# Side-chain replacements in a nanobody against a Pseudomonas DUF6911 protein

The starting design was a nanobody (VHH) modelled against a DUF6911 family protein from Pseudomonas, with CDR3 lying across the target's strands and CDR1 and CDR2 meeting nearby loops.

Target sequence: MTVRVCQKILLGAWRKICQGEKVMLIGGFILDPEQGRLQIPIVKSPTEEDVENTIRRYACYDGIIALSIVPEPDCGPRELKVHMDSQIFFLMLSHNLECGDIDVKTISNKCAGAEMVDILGDRYPARSMTKDLNFICSCFKEFLRDGNVSESSLIIS

Starting nanobody: AVQLQASGGGFVQPGGSLRLSCAASGFTVSKSFMNWFRQAPGKEREFVSEIRARYGYTYYADSVKGRFTISRDNSKNTVYLQMNSLRAEDTATYYCAKLSFFGSVWGDYYYWGQGTQVTVSS

In silico complex, binder last:
């Protein structure tokens, strides 16, 4: 797994990513009944205020907000996104693994059951959901600050 | 697993009609963004029509607007494309697709069905 990553680094293109000028982008889309997907304005290198304002402005809509590392890192966390559906929030933290696979972490909401909930047309366990917008903002600010969200931060008691 | 089974293609003369069907399993059509795309030989796959989640608002590429109608039957978990006033330029392989929000918001991800051939010959 590490040998595959090392060879790509030696090929130059992956070396730029590893050494990289990494920036974060916040953006996404909201769903409009008539117009479909309406793009949320992209903010490059957002501040914590930009992140909070984006989330709070658009959380009342159905859609997706993502905070992404660009260019995509070879390994490790790459993107935090929230799926918003009827003010129910489903959070996905994506990691690139050394093997080239992607691992996804979600919320662990101890107050919710194991039933399935439809979010934007896909089904997920209710325990991966929250209605707590302050919690979502906190996770996005942690990702902005640290480039990751700890597993303990993804637990709701 | 998401599965899409498209059918209903065939040979038709200009001005004729066909109805394509897309039977879906592994997800709920009425809660999903469902699309038809088409691809003529040597060309890129292109958008034809979309029926959107919940309220079922519909959208069409300009080239088919007024001639094609996308619809769904939620009790059968099936999407349709009614194609009227067919023209030679509508000749293509037609694909049913489900939009997925699993991928990055910076690009569209689709689950694809197998294509069904539509041939309109003058």
């Amino acid at each position: 797994m590490t040998v595959r990553v090392c060879q790509k680094i030696l090929l130059g293109a992956w070396r730029k990513i590893c050494q990289g000028e990494k920036v974060m982008l916040i953006g996404g889309f909201i769903l409009d009944p008539e117009q479909g997907r309406l793009q949320i304005p992209i903010v490059k290198s957002p501040t914590e205020e930009d992140v909070e304002n984006t989330i709070r402005r658009y959380a009342c809509y159905d859609g997706i907000i993502a905070l992404s590392i660009v260019p995509e890192p070879d390994c490790g966390p790459r993107e935090l996104k929230v799926h918003m559906d009827s003010q129910i929030f489903f959070l996905m933290l994506s990691h690139n693994l050394e093997c080239g696979d992607i691992d996804v972490k979600t919320i662990s909401n101890k107050c919710a059951g194991a039933e399935m909930v439809d979010i934007l047309g896909d089904r997920y366990p209710a325990r991966s959901m929250t209605k707590d917008l302050n919690f979502i903002c906190s996770c996005f600010k942690e990702f902005l600050r640290d480039g990751n969200v700890s597993e303990s931060s993804l637990i709701i008691s | 697993a998401v599965q899409l089974q498209a059918s209903g293609g065939g040979f038709v003369q200009p001005g004729g009609s066909l109805r394509l069907s897309c039977a879906a399993s592994g997800f709920t059509v009425s809660k999903s963004f469902m699309n038809w795309f088409r691809q003529a030989p040597g060309k890129e796959r292109e958008f034809v029509s979309e029926i959107r989640a919940r309220y079922g608002y519909t959208y069409y590429a300009d080239s088919v607007k007024g001639r094609f109608t996308i619809s769904r039957d939620n009790s059968k978990n099936t999407v349709y494309l009614q194609m009227n006033s067919l023209r030679a330029e509508d000749t293509a392989t037609y694909y049913c697709a489900k939009l997925s929000f699993f991928g990055s918001v910076w690009g569209d991800y689709y689950y694809w069905g197998q294509g069904t051939q539509v041939t309109v010959s003058s």

All structures were computed, and each outcome was inferred from a prediction model's interface score rather than measured. Numbering runs sequentially along each chain, without an antibody scheme.

In CDR3, Phe101, Phe102, Val105 and Trp106 covered largely hydrophobic target surface. Around them, the binder's Lys31, Arg54 and Lys98 formed salt bridges with target aspartates, and its Asp108 paired with target Arg37. This design was the first lead.

## Round 1: Phe101→Tyr

Phe101 in CDR3 rested against target Phe29, Ile64 and Leu120, with a backbone hydrogen bond to Lys81. Tyrosine reduced predicted binding. The variant could not be placed reliably, but a hydroxyl may be costly in such nonpolar surroundings.

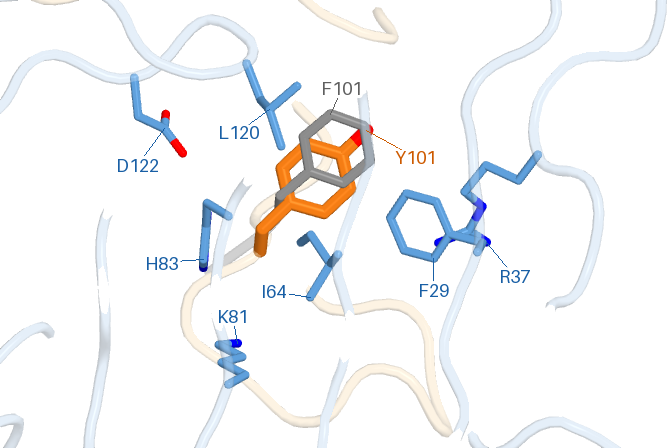
Phe101→Tyr near target Phe29, Ile64 and Leu120, with the old side chain gray, the new one orange and target residues blue. In every panel, a dashed line is a polar contact in that particular model; the text goes by what most predictions agree on, which may be fewer bonds.

## Round 2: Phe33→Ser + Trp106→Leu

Phe33 in CDR1 touched target Leu31, while Trp106 in CDR3 lay against target Leu25, Ile42 and Ser68, hydrogen-bonding to the serine. The pair was inferior by the score, and its pose was uncertain. Smaller side chains may have sacrificed packing, though neither replacement can be blamed individually.

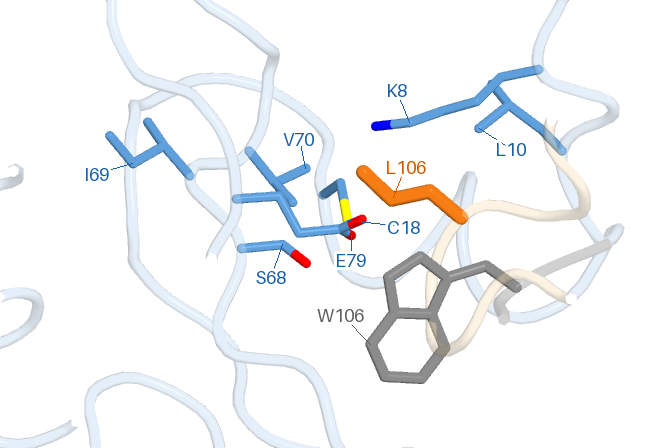
Trp106→Leu with target Leu10, Ser68, Val70 and Glu79.

## Round 3: Tyr57→Asn

Tyr57 in CDR2 leaned on the target loop at Pro33 and Glu34. Asparagine made a poorer predicted binder. No dependable pose emerged, but aromatic rings pack well against proline, and a short amide probably could not substitute.

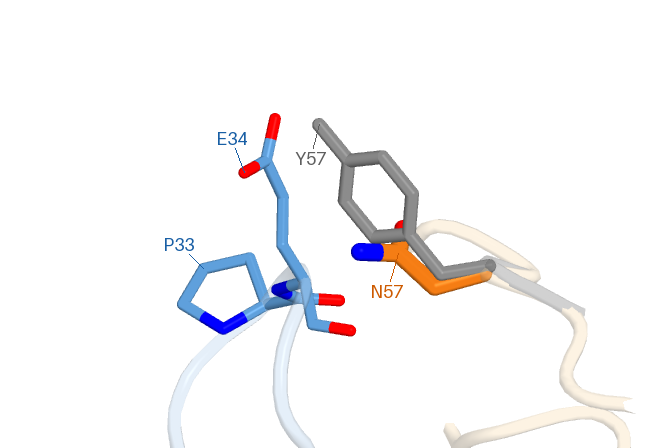
Tyr57→Asn, laid onto the earlier pose beside target Pro33 and Glu34.

## Round 4: Leu99→Asp

Leu99 in CDR3 only grazed target Arg37. The replacement was expected to reduce affinity. With the variant's placement unresolved, there was no evidence of a new salt bridge, and the faint original contact did not explain the loss.

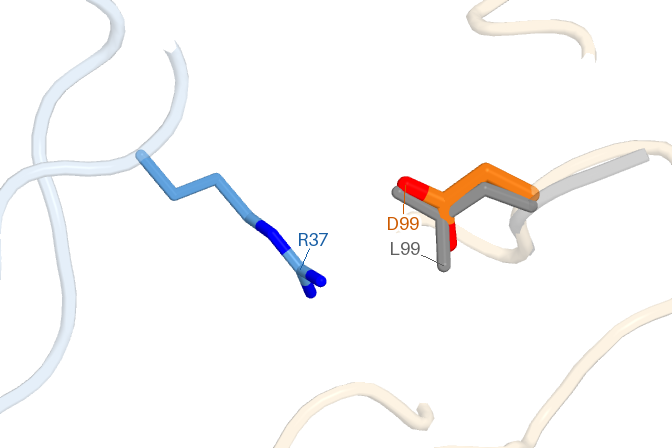
Leu99→Asp, laid onto the earlier pose beside target Arg37.

## Round 5: Ser32→Tyr

Ser32 in CDR1 hydrogen-bonded to the backbone of target Gly121. Predicted binding was reduced with tyrosine, and the model settled on no clear arrangement. A large ring probably could not hold its hydroxyl where serine did.

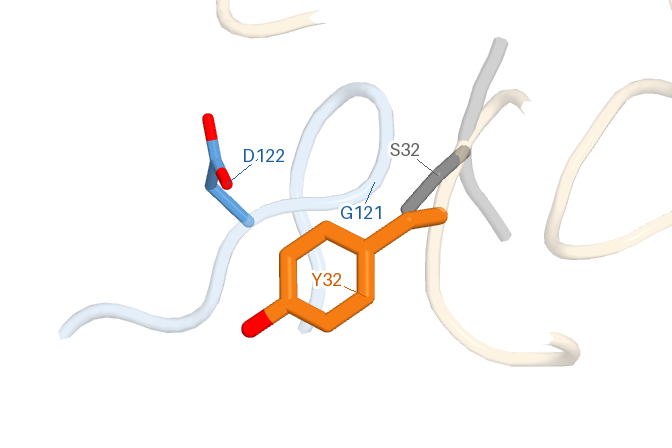
Ser32→Tyr near target Gly121 and Asp122.

## Round 6: Tyr57→Leu

This replacement put an aliphatic side chain in place of the CDR2 ring that met target Pro33 and Glu34. It was inferior by the score and gave no trustworthy pose. Alongside the asparagine result, this suggested that the flat ring mattered more than polarity or hydrophobicity alone.

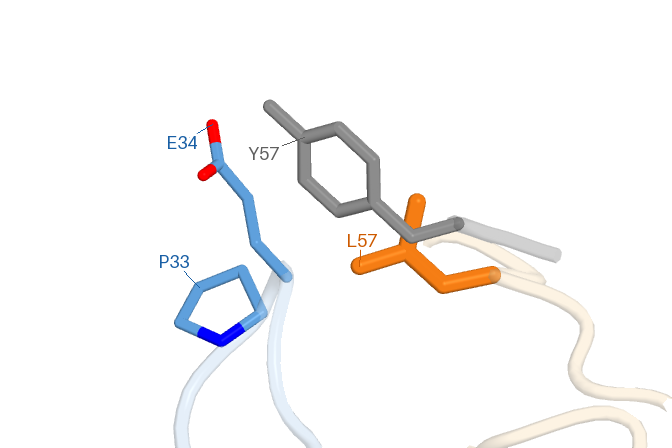
Tyr57→Leu near target Pro33 and Glu34.

## Round 7: Tyr57→Lys + Gly103→Glu

Tyr57 contacted target Pro33 and Glu34, and Gly103 in CDR3 made a backbone hydrogen bond to target Lys81. The combination was a poorer predicted binder, with uncertain geometry. Losing the ring again could have been enough, so the glutamate's own effect remained unknown.

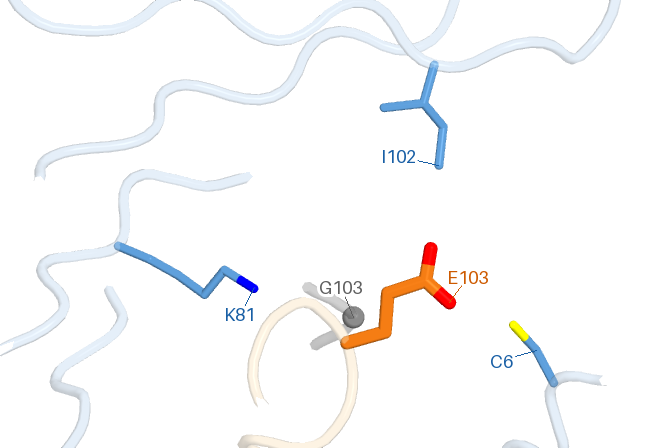
Gly103→Glu with target Cys6, Lys81 and Ile102.

## Round 8: Ser32→Thr

Threonine added a methyl group while retaining the hydroxyl with which Ser32 reached target Gly121. Predicted binding was reduced, and no reliable contacts could be read. Since tyrosine also lost, this position may have little room for extra bulk. The starting design remained the current lead.

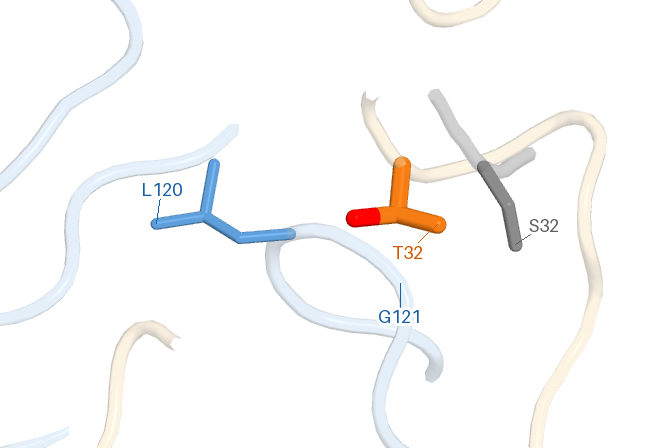
Ser32→Thr near target Leu120 and Gly121.

## Round 9: Arg54→Lys + Trp106→Phe

Arg54 in CDR2 formed salt bridges with target Asp62 and Asp85, while Trp106 met target Leu25, Ile42 and Ser68. The pair was superior by the score and became the current lead.

Lys54 kept only the Asp85 bridge, and Phe106 lightly brushed target Ser68 and Glu79. Elsewhere, binder Phe33 gained packing against target Leu120 and Gly121. Binder Arg52 gained contact with target Leu31 but lost its hydrogen bonds to the Glu34 and Gln35 backbone, and binder Tyr57 lost touch with Glu34. The smaller side chains may have let the loops settle better, but their separate contributions were not isolated.

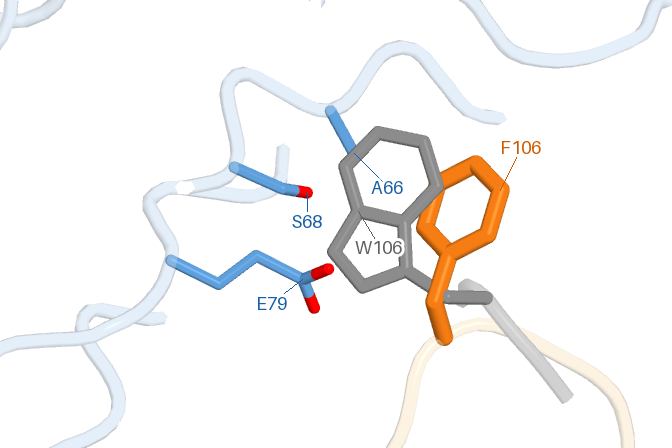
Trp106→Phe near target Ala66, Ser68 and Glu79, with the old binder laid onto the new pose.

## Round 10: Arg52→Ile + Lys54→Ile

In CDR2, Arg52 lay against target Leu31 and Gly36 and hydrogen-bonded to the backbone of Asp32 and Gly36. Lys54 paired with target Asp85. Together, the isoleucines were expected to reduce affinity. The pose was unresolved, but their side chains can form neither hydrogen bonds nor salt bridges, a plausible cost at either position.

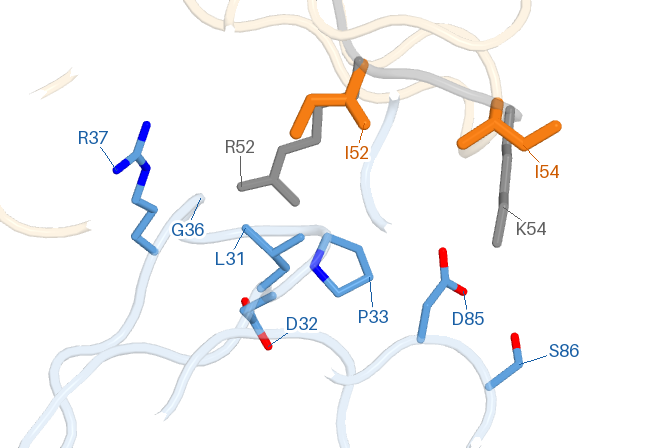
Arg52→Ile + Lys54→Ile, laid onto the earlier pose near target Leu31, Asp32, Gly36 and Asp85.

## Round 11: Phe101→Gln

In the current lead, Phe101 sat among target Phe29, Arg37, Ile64 and Leu120, with backbone hydrogen bonds to Lys81, His83 and Asp122. Glutamine gave a far poorer predicted binder that lacked a convincing pose. As with tyrosine, a polar group seemed ill suited to this mostly hydrophobic patch.

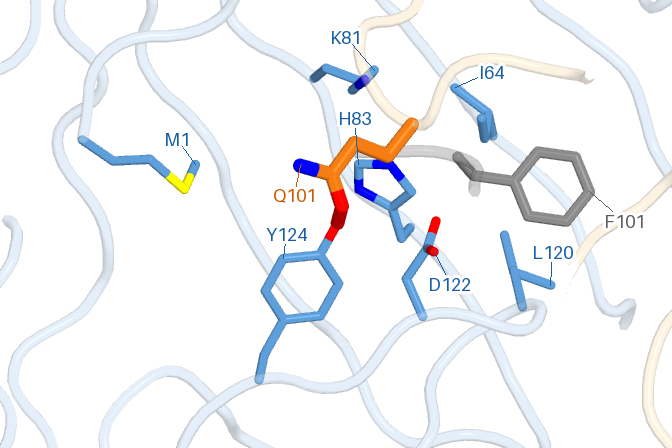
Phe101→Gln with target Ile64, Lys81, His83 and Leu120.

## Round 12: Leu99→Glu

Leu99, still in marginal contact with target Arg37, was exchanged for the longer acidic residue. Predicted binding was greatly reduced, and the placement was unreliable. The contacts offered no explanation, though both acids may have disturbed a role for leucine in supporting CDR3.

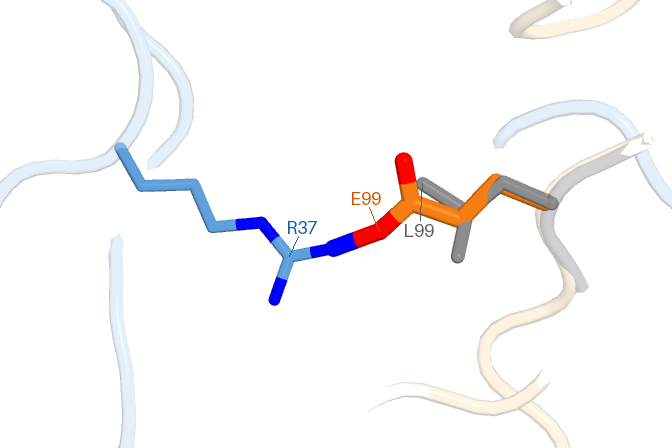
Leu99→Glu near target Arg37.

## Round 13: Lys31→Thr

Lys31 in CDR1 lay against target Asp118 and formed a salt bridge with it. Threonine greatly improved predicted binding and was carried forward.

Thr31 kept the packing and hydrogen-bonded to Asp118. The pose shifted, and binder Phe101 lost its backbone hydrogen bond to target His83. A short hydrogen-bond donor may have fitted this loop better than a long, flexible lysine, since a salt bridge carries costs in desolvation and lost motion.

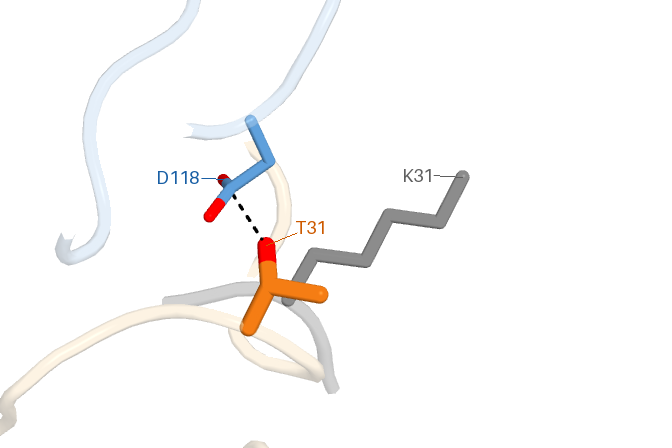
Lys31→Thr beside target Asp118.

## Round 14: Phe33→His + Lys98→Arg

Phe33 covered target Leu31, Leu120 and Gly121. Lys98 in CDR3 paired with target Asp122 and hydrogen-bonded to the Gly121 backbone. The variant was far inferior by the score and could not be positioned with certainty. A more polar ring, a bulkier cation or both may have fitted poorly against this target loop.

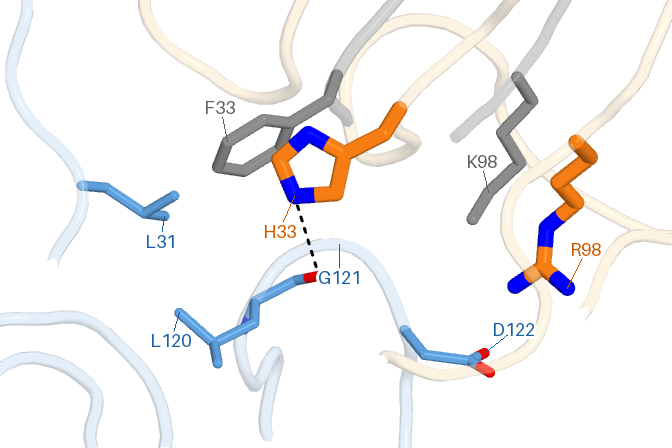
Phe33→His + Lys98→Arg near target Leu31, Leu120, Gly121 and Asp122.

## Round 15: Ser100→Arg

Ser100 in CDR3 hydrogen-bonded to target Asp122. Arginine was expected to reduce affinity sharply.

Arg100 did lie against Asp122 and form a salt bridge, but the pose moved. Binder Phe101 regained its backbone bond to target His83 while losing its contact with Arg37 and its backbone bond to Asp122. Accommodating the long side chain probably cost more than the charge pair returned.

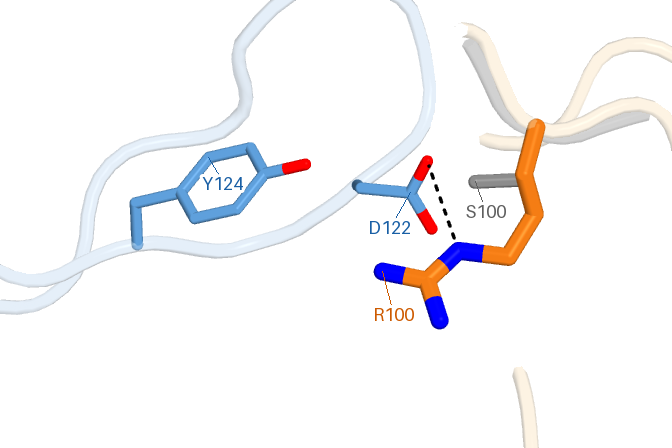
Ser100→Arg near target Asp122 and Tyr124.

## Round 16: Gly107→Trp

Gly107 in CDR3 had no consistent contact with the target. Tryptophan made a better predicted binder and was retained.

Trp107 itself only skimmed target Gln7. However, the pose shifted: binder Phe101 and Val105 gained backbone hydrogen bonds to target His83 and Glu79, respectively, and binder Phe106 came against target Trp14. The benefit was probably indirect, perhaps because replacing a flexible glycine favored a better-fitting loop shape.

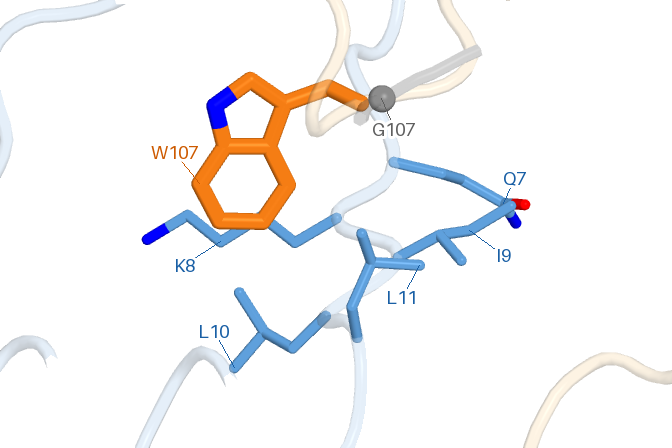
Gly107→Trp beside target Gln7 through Leu11.

## The resulting design

The best design combined Lys31→Thr + Arg54→Lys + Trp106→Phe + Gly107→Trp. It was far superior to the start by the score, and its interface was predicted with confidence.

Final nanobody: AVQLQASGGGFVQPGGSLRLSCAASGFTVSTSFMNWFRQAPGKEREFVSEIRAKYGYTYYADSVKGRFTISRDNSKNTVYLQMNSLRAEDTATYYCAKLSFFGSVFWDYYYWGQGTQVTVSS

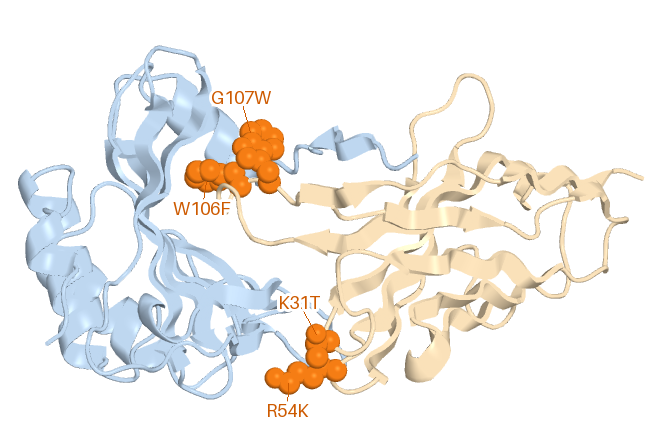
The final complex, with the target pale blue, the binder pale orange and side chains that differ from the start as orange spheres.

## What this target wants from a binder

The predictions favored a hydrophobic CDR3 held to the target's strands by backbone hydrogen bonds. Binder Phe101 was central, against target Phe29, Ile64 and Leu120, with Phe102, Val105 and Phe106 extending the packing. Tryptophan was preferred to glycine at binder position 107, apparently for its effect on neighbors.

Facing the target loop from Asp118 to Asp122, the favored binder residues were small and hydroxyl-bearing: Thr31, Ser32 and Ser100. Phe33 and Lys98 also met this loop, although Lys98 was never varied alone. In CDR2, the predictions favored the Tyr57 ring against target Pro33 and, on evidence from paired replacements, basic residues at positions 52 and 54.

They disfavored polar groups at binder position 101, acids at 99, extra bulk at 32 or 100, and loss of the ring at 57. A nearby opposite charge was a poor guide by itself: predicted binding rose greatly when one salt bridge was given up and fell greatly when another was added.